Scientist: The target is a DUF3006 family protein from Paenibacillaceae: MERGIIDRFEGEWVVIETEGTTRNILKSFLPEECKVGDAIIIENGAIRVDAHETAKRKTEAKQLMDELFE

The starting binder is an antibody Fv: VH: EVQLVQSGAEVKKPGSSVKVSCKASGGTFSNDVISWVRQAPGQGLEWMGGIFIKDGYTNYAQKFQGRVTITADESTSTAYMELSSLRSEDTAVYYCARSLVGDYPYFDSWGQGTLVTVSS VL: NFMLTQPHSVSESPGKTVTISCTRSSGFISGVYVYWYQQRPGSAPTTVIYRNDQRPSGVPDRFSGSIDSSSNSASLTISGLKTEDEADYYCQSVDRIDMPFVFGGGTKLTVL

The predicted pose of the binder on its target:
Amino acid sequence: MERGIIDRFEGEWVVIETEGTTRNILKSFLPEECKVGDAIIIENGAIRVDAHETAKRKTEAKQLMDELFE
Amino acid sequence: EVQLVQSGAEVKKPGSSVKVSCKASGGTFSNDVISWVRQAPGQGLEWMGGIFIKDGYTNYAQKFQGRVTITADESTSTAYMELSSLRSEDTAVYYCARSLVGDYPYFDSWGQGTLVTVSS
Amino acid sequence: NFMLTQPHSVSESPGKTVTISCTRSSGFISGVYVYWYQQRPGSAPTTVIYRNDQRPSGVPDRFSGSIDSSSNSASLTISGLKTEDEADYYCQSVDRIDMPFVFGGGTKLTVL
């Protein structure tokens, strides 16, 4: 199992960051409409969105921003 | 386990074309990337290009752009590599290799190789 | 594009350890994955290391991979050398954006 974060889109490619390394995945192979910052899981050659981790990271980022600007 | 079986050896004249096949078994095929790698006698491995089966997206090494065509037939689980305008320096063993799209470019399977001899 | 430079040959005695280097000419080797292949004479290559330091099922743990960012290189290390390890070894990496594979020139390992 490999976990990654969608870093950016470059043409037909999605750049994924994992453990300080990047890899490219063809955009059409993502299971659904994905955005920069979404968490993904690659397991047994299959790619899926980690909706739980994506939501968790979004919530944590919002809390940090709220604390900084209160 | 995925197995890749390639077509037999070929002897070709300069200026002609060759088309090598690579039949996959034991997997789904549609989620595969099939790459082609050649090796001239006594030389190293040289990537030529590959095809993402599901989309038909192809990418070619710049050296071979314009001379190589990689195609696939999902109904027979077979990928093809065609090299045109053959020269004596194209004499090599041609391998196909497979990755799952999510594991690309990890080649988890290699074909047995196909010797192509270009002689005048 | 970039190149991967390997020594042409290395040799070492059975039971010892050898390290084969793979130096990337441009871009950062730590920014992408490196893969290693073994090819015995007359045979197709087989993968011995993927994603820098991972072993496929069936590859002995005496094969290991590493990355050195300061020298912009990857290394394949084989400990406890056996005569059956005598083969050609190739590193491989990808361009992050263009996605072509680049193989190193290959290293002939002789076990004396």

How does it sit?

Colleague: It has no reliable placement on the target. Structures and binding verdicts here are all computed predictions, not measurements. H: and L: mark the binder's heavy and light chains, each numbered sequentially; unprefixed residues are the target's.

Scientist: The first round is H:D55N/H:G102M/L:R96Q, in CDR-H2, H3 and L3. Would that be a step backward?

Colleague: Yes, predicted binding worsens. Two charges go and a methionine arrives, but neither design settles into a pose, so contacts cannot explain it.

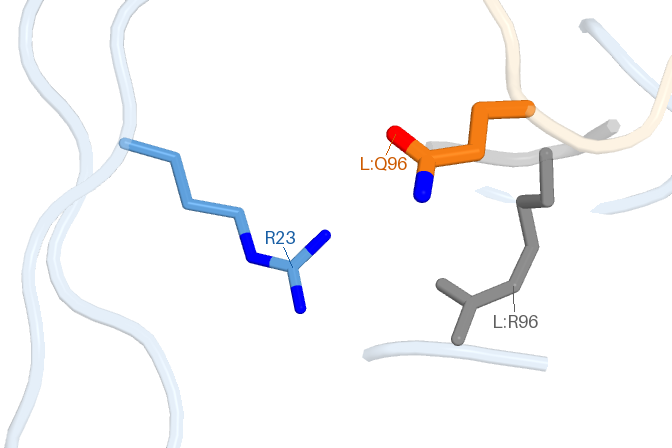
L:R96Q overlaid near target R23, with the old side chain gray, the new orange and the target blue. Throughout, dashed lines are the polar contacts of just the one model drawn; the text follows the consensus of the predictions, so the two can differ.

Scientist: Briefly, what does H:Y104Q/L:R51N, in CDR-H3 and L2, do for binding?

Colleague: Impairs it, in the prediction. Amides replace a ring and a positive charge, with no dependable interface to interpret.

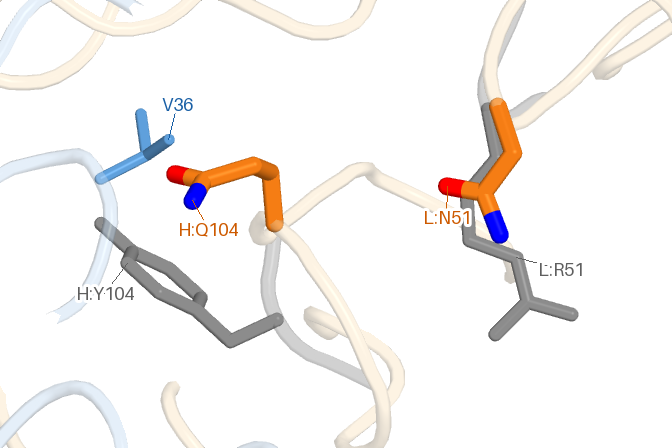
L:R51N and H:Y104Q overlaid near target V36.

Scientist: Is H:G102S/L:G31S/L:M99Q, in CDR-H3, L1 and L3, favourable or unfavourable?

Colleague: Unfavourable, as modelled. Replacing glycines can restrict loops, but the placement is too uncertain to blame that.

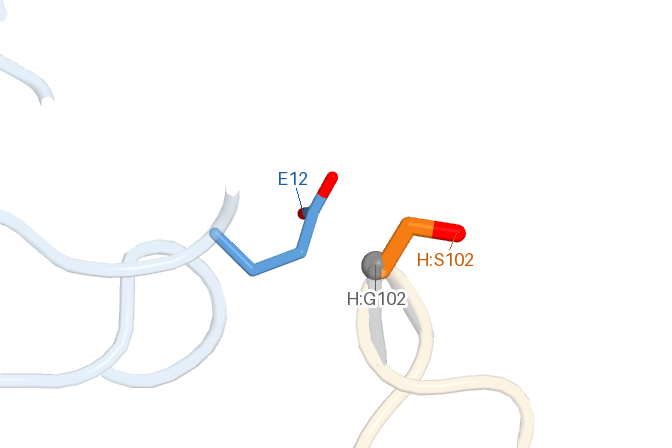
H:G102S overlaid near target E12.

Scientist: True or false: with H:Y57W/H:Y104R/L:Y33F, in CDR-H2, H3 and L1, it binds less well than the start.

Colleague: True, it is predicted to bind less well. Three tyrosines change, and no clear pose shows which matters.

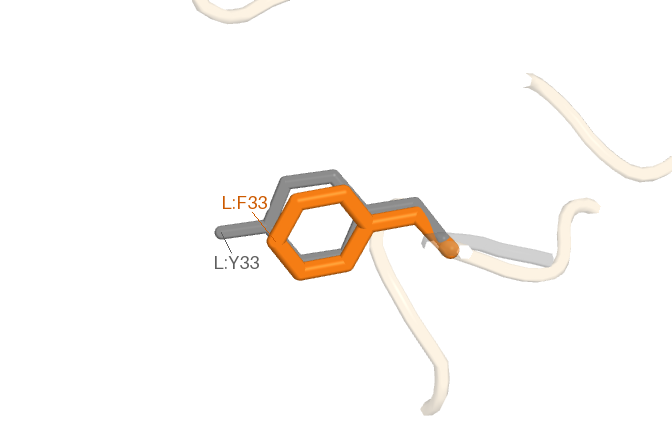
L:Y33F overlaid, with no target residue close enough to draw.

Scientist: Does H:V101I/L:G31S/L:R96K, in CDR-H3, L1 and L3, reduce the hold?

Colleague: Yes, the expected hold is reduced, though the edits are conservative. Again no pose explains it, and the start remains the best design so far.

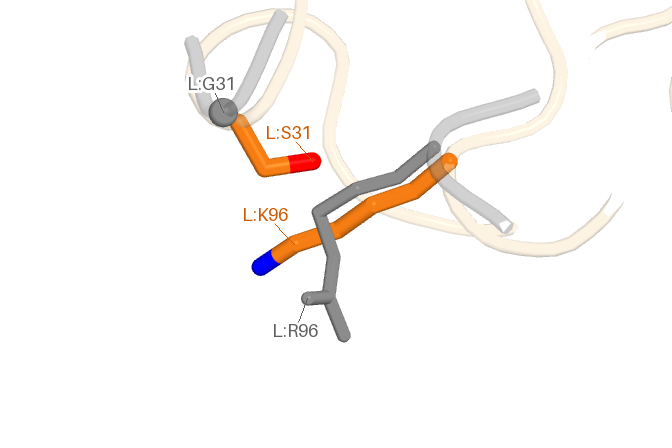
L:R96K and L:G31S overlaid, with no target residue close enough to draw.

Scientist: Would H:D55N/H:P105E/L:F101H, in CDR-H2, H3 and L3, be a step backward?

Colleague: No, a large predicted step forward, and all three edits are carried on. A defined pose appears, with H:N55 hydrogen-bonding to S28 and resting against F29 on a target helix. Neither H:E105 nor L:H101 makes a lasting target contact. Removing proline might let CDR-H3 reshape, but no edit is isolated, and H:D55N also belongs to the losing first round.

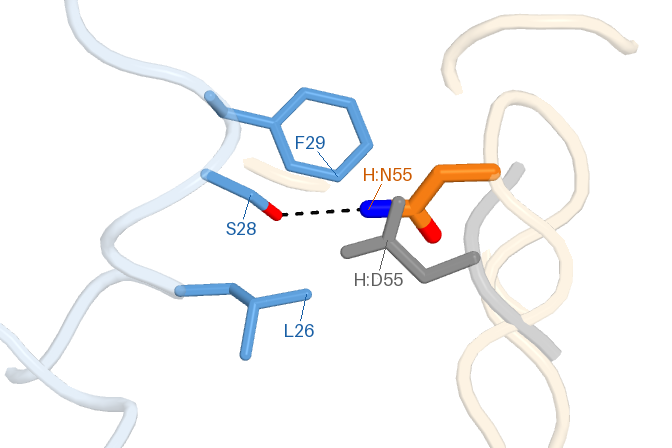
H:D55N with target L26, S28 and F29.

Scientist: Next is H:V101Y/H:D103W/L:Y33T. In CDR-H3, H:V101 lies against F29 and H:D103 grazes R23, while L:Y33 meets T21. Briefly, the effect on binding?

Colleague: Impairs it severely, by prediction. The pose becomes uncertain. Two large rings may crowd the interface, or the lost tyrosine packing may matter.

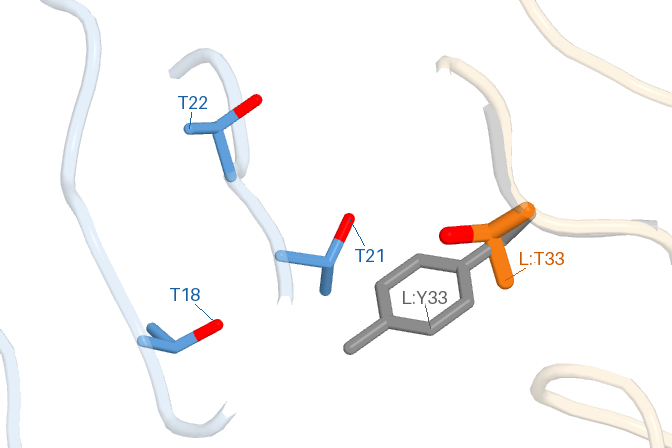
L:Y33T overlaid near target T18, T21 and T22.

Scientist: Take H:L100R/L:V32N/L:R96Q. H:L100, in CDR-H3, touches G45; L:V32, in CDR-L1, has no consistent partner; L:R96 hydrogen-bonds to T22 and leans on N24. Favourable or unfavourable?

Colleague: Favourable, as computed, making this the best design so far. H:R100 keeps G45 and hydrogen-bonds to the N44 backbone. L:N32 hydrogen-bonds to T21 and T22, and L:Q96 to R8, T22 and N24 while packing against V15 and N24. Elsewhere, H:E105 gains a salt bridge to R23 and a bond to the N24 backbone, and H:Y104 meets W13, though H:N55 leaves F29.

Amides both donate and accept hydrogen bonds, which probably suits this polar strand. Yet L:R96Q also appears in the losing first round, so any benefit may depend on context.

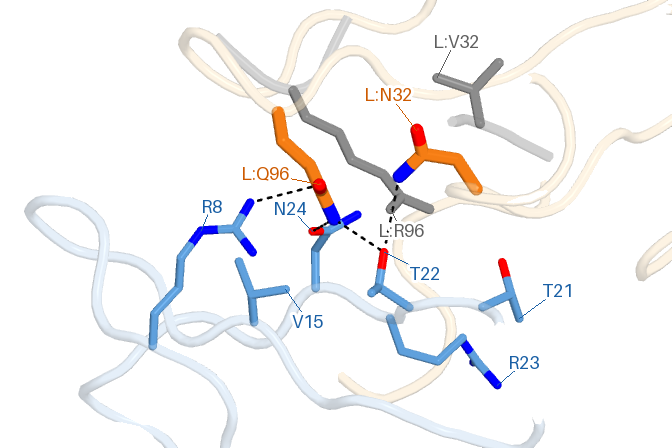
L:R96Q and L:V32N with target R8, V15 and T21 through N24.

Scientist: H:R100Q/H:E105N replaces the arginine at N44 and G45 and the glutamate at R23 and N24. True or false: it binds less well than the best design so far.

Colleague: True, far less well in the prediction, and without a reliable pose. Shorter, neutral asparagine cannot keep the R23 salt bridge, a plausible cause, although the arginine goes too.

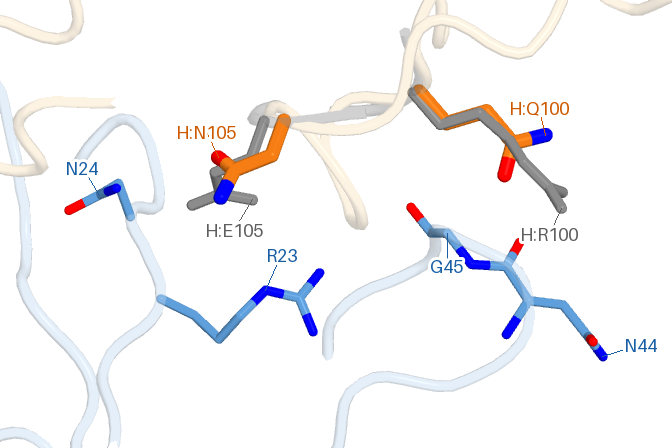
H:R100Q and H:E105N overlaid near target R23, N24, N44 and G45.

Scientist: Now H:N55I/H:G102M. H:N55 hydrogen-bonds to S28, and the H:G102 backbone to R23 and G45. Does this reduce the hold?

Colleague: No, the predicted hold becomes firmer, and both edits stay. H:I55 trades the S28 bond for packing against L26. H:M102 keeps the backbone bond to R23, loses that to G45, and nestles among I25, F29, I42, G45 and I47. H:E105 and L:R51 also pack against R23, while H:K54 leaves F29 and H:R100 leaves N44.

Burying hydrophobic surface probably outweighs the losses. Methionine does not rescue the first round, so it may need an established pose.

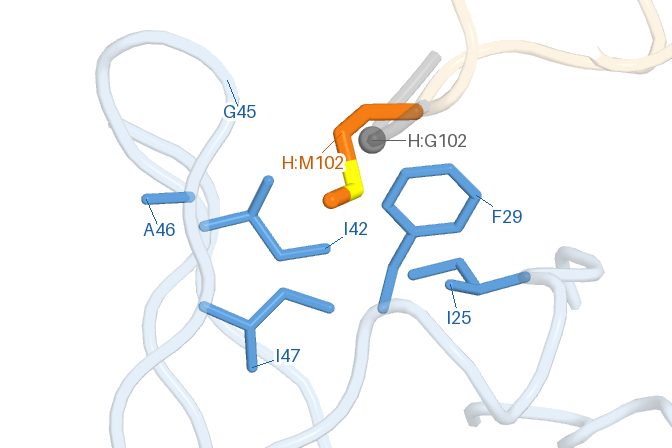
H:G102M with target I25, F29, I42, G45, A46 and I47.

Scientist: Consider L:N32S/L:R51N. L:N32 bonds to T21 and T22; L:R51 forms a salt bridge with E2 but lies against the likewise positive R23. Briefly, the effect?

Colleague: It impairs modelled binding. L:S32 keeps only the backbone bond to T21, and L:N51 hydrogen-bonds to R23 but loses E2. Backbone bonds from H:M102 to R23 and L:G31 to T22 also go. Apparently, relief from repulsion and new contacts, H:M102 with A46 and L:Y33 with T18, do not compensate.

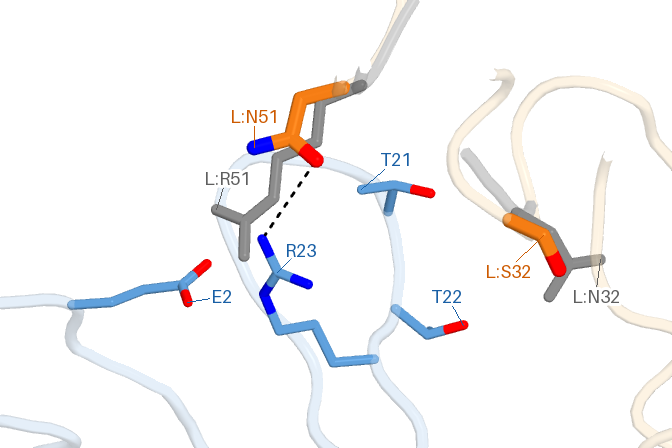
L:N32S and L:R51N with target E2, T21, T22 and R23.

Scientist: H:M102A/H:E105Q/L:M99Q alters the methionine in the hydrophobic patch, the glutamate at R23 and N24, and the methionine against W13 and N24. A step backward?

Colleague: Yes, predicted binding worsens greatly, and no clear placement survives. Alanine has little bulk to bury and glutamine lacks the charge, so several supports probably fail together.

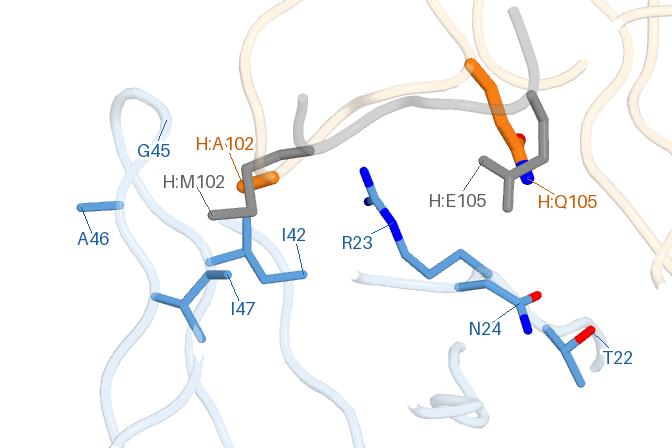
H:M102A and H:E105Q with target residues including R23, N24, I42 and I47.

Scientist: H:M102S/H:E105R/L:Q96I changes those same heavy-chain contacts, plus the glutamine bonded to R8, T22 and N24. In brief, what happens to binding?

Colleague: It is predicted to suffer badly, with the pose undefined. Arginine could repel R23, serine would leave the patch unfilled, and isoleucine's side chain cannot hydrogen-bond.

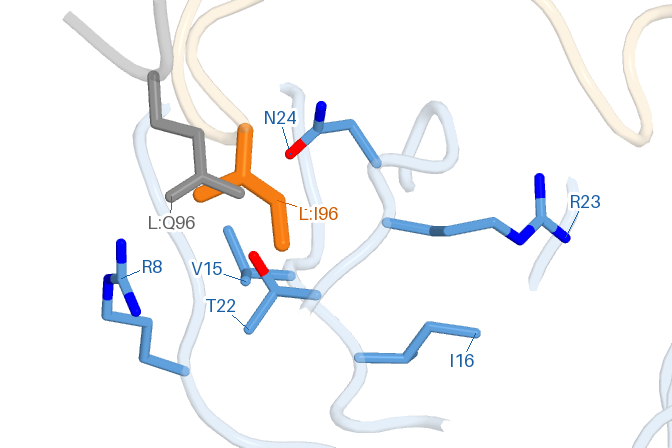
L:Q96I overlaid near target residues including R8, V15, T22 and N24.

Scientist: H:E105R/L:Q96L replaces both those partners of N24 while keeping H:M102. Favourable or unfavourable?

Colleague: Strongly unfavourable, as modelled, again without a settled pose. The methionine apparently cannot make up for disrupting the polar network, though the two edits' shares are unknown.

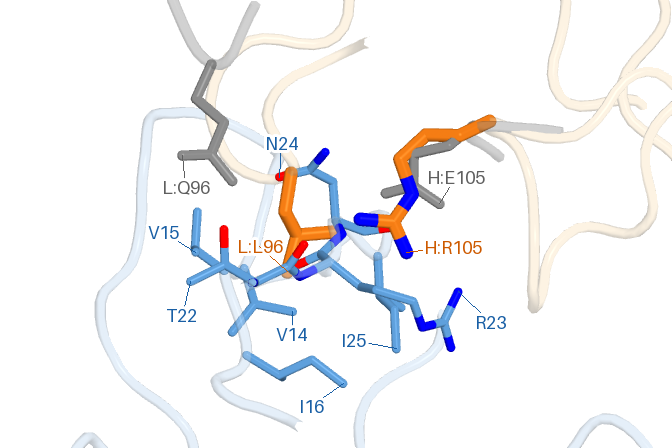
L:Q96L and H:E105R overlaid near target V14 through I16 and T22 through I25.

Scientist: Then H:F52Y/H:N59G/H:Y104E. In CDR-H2, H:F52 contacts W13, L26 and F29, and H:N59 brushes W13; H:Y104 also rests on W13. True or false: it binds less well.

Colleague: True, expected binding is much weaker, and the placement unreliable. An added hydroxyl and charge may suit this nonpolar surface poorly, and glycine may loosen the loop.

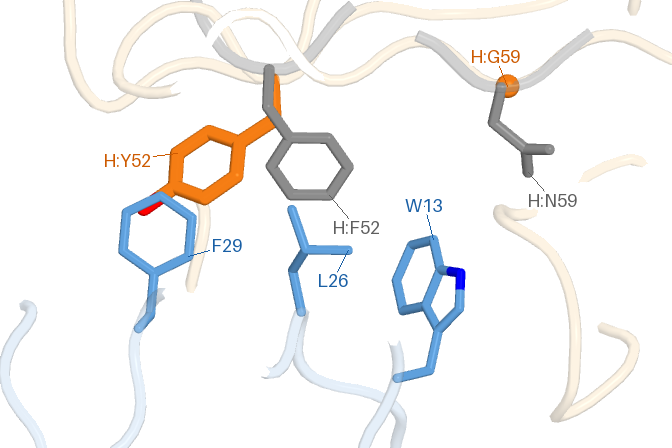
H:F52Y and H:N59G overlaid near target W13, L26 and F29.

Scientist: H:I55K/L:M99Q replaces the isoleucine on L26 and the methionine on W13 and N24. Does it reduce the hold?

Colleague: Yes, the computed hold falls sharply, leaving no trustworthy pose. Lost hydrophobic packing is plausible. However, H:N55 is compatible with a defined pose, so lysine's charge or the methionine's removal may matter more than polarity at H:55.

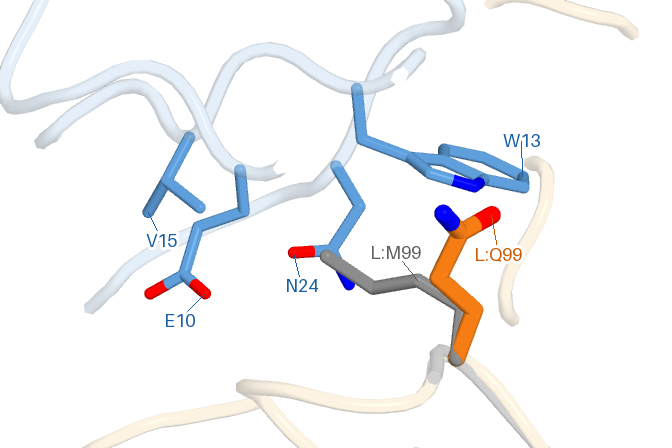
L:M99Q overlaid near target E10, W13, V15 and N24.

Scientist: Which design is best overall?

Colleague: The one carrying H:D55I/H:L100R/H:G102M/H:P105E/L:V32N/L:R96Q/L:F101H. It is predicted to bind far better than the start, with moderate confidence in its interface.

Its sequence is: VH: EVQLVQSGAEVKKPGSSVKVSCKASGGTFSNDVISWVRQAPGQGLEWMGGIFIKIGYTNYAQKFQGRVTITADESTSTAYMELSSLRSEDTAVYYCARSRVMDYEYFDSWGQGTLVTVSS VL: NFMLTQPHSVSESPGKTVTISCTRSSGFISGNYVYWYQQRPGSAPTTVIYRNDQRPSGVPDRFSGSIDSSSNSASLTISGLKTEDEADYYCQSVDQIDMPHVFGGGTKLTVL

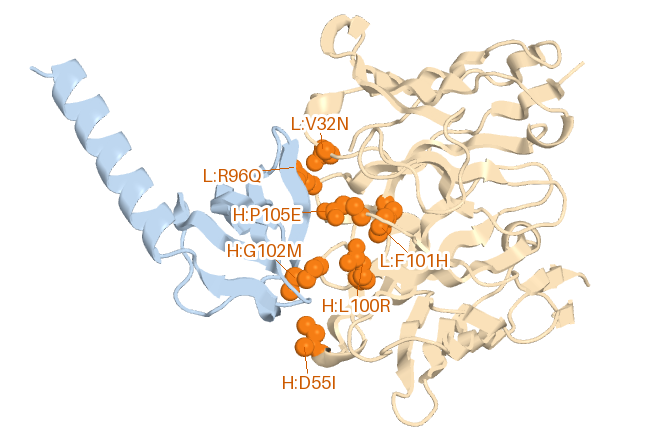
The final complex, with the target pale blue, the binder pale orange and side chains that differ from the start as orange spheres.

Scientist: So what does this target want from a binder?

Colleague: The predictions favour hydrophobic packing beside a polar network. H:M102 supplies a long nonpolar side chain for the patch around I25, F29, I42 and I47. Aromatic H:F52, H:Y57 and H:Y104, with nonpolar H:I55, H:V101 and L:M99, cover W13, L26 and F29.

Along the strand from T21 to N24, they favour acidic H:D103 and H:E105 facing R23, hydrogen-bonding amides at L:N32 and L:Q96, and the ring of L:Y33, with positive L:R51 reaching E2 nearby.

They disfavour neutralising or reversing H:E105, shrinking H:M102, making L:Q96 nonpolar, adding bulky rings at H:101 and H:103, and making W13's partners more polar. Every round combines edits, so each single-position preference remains an inference.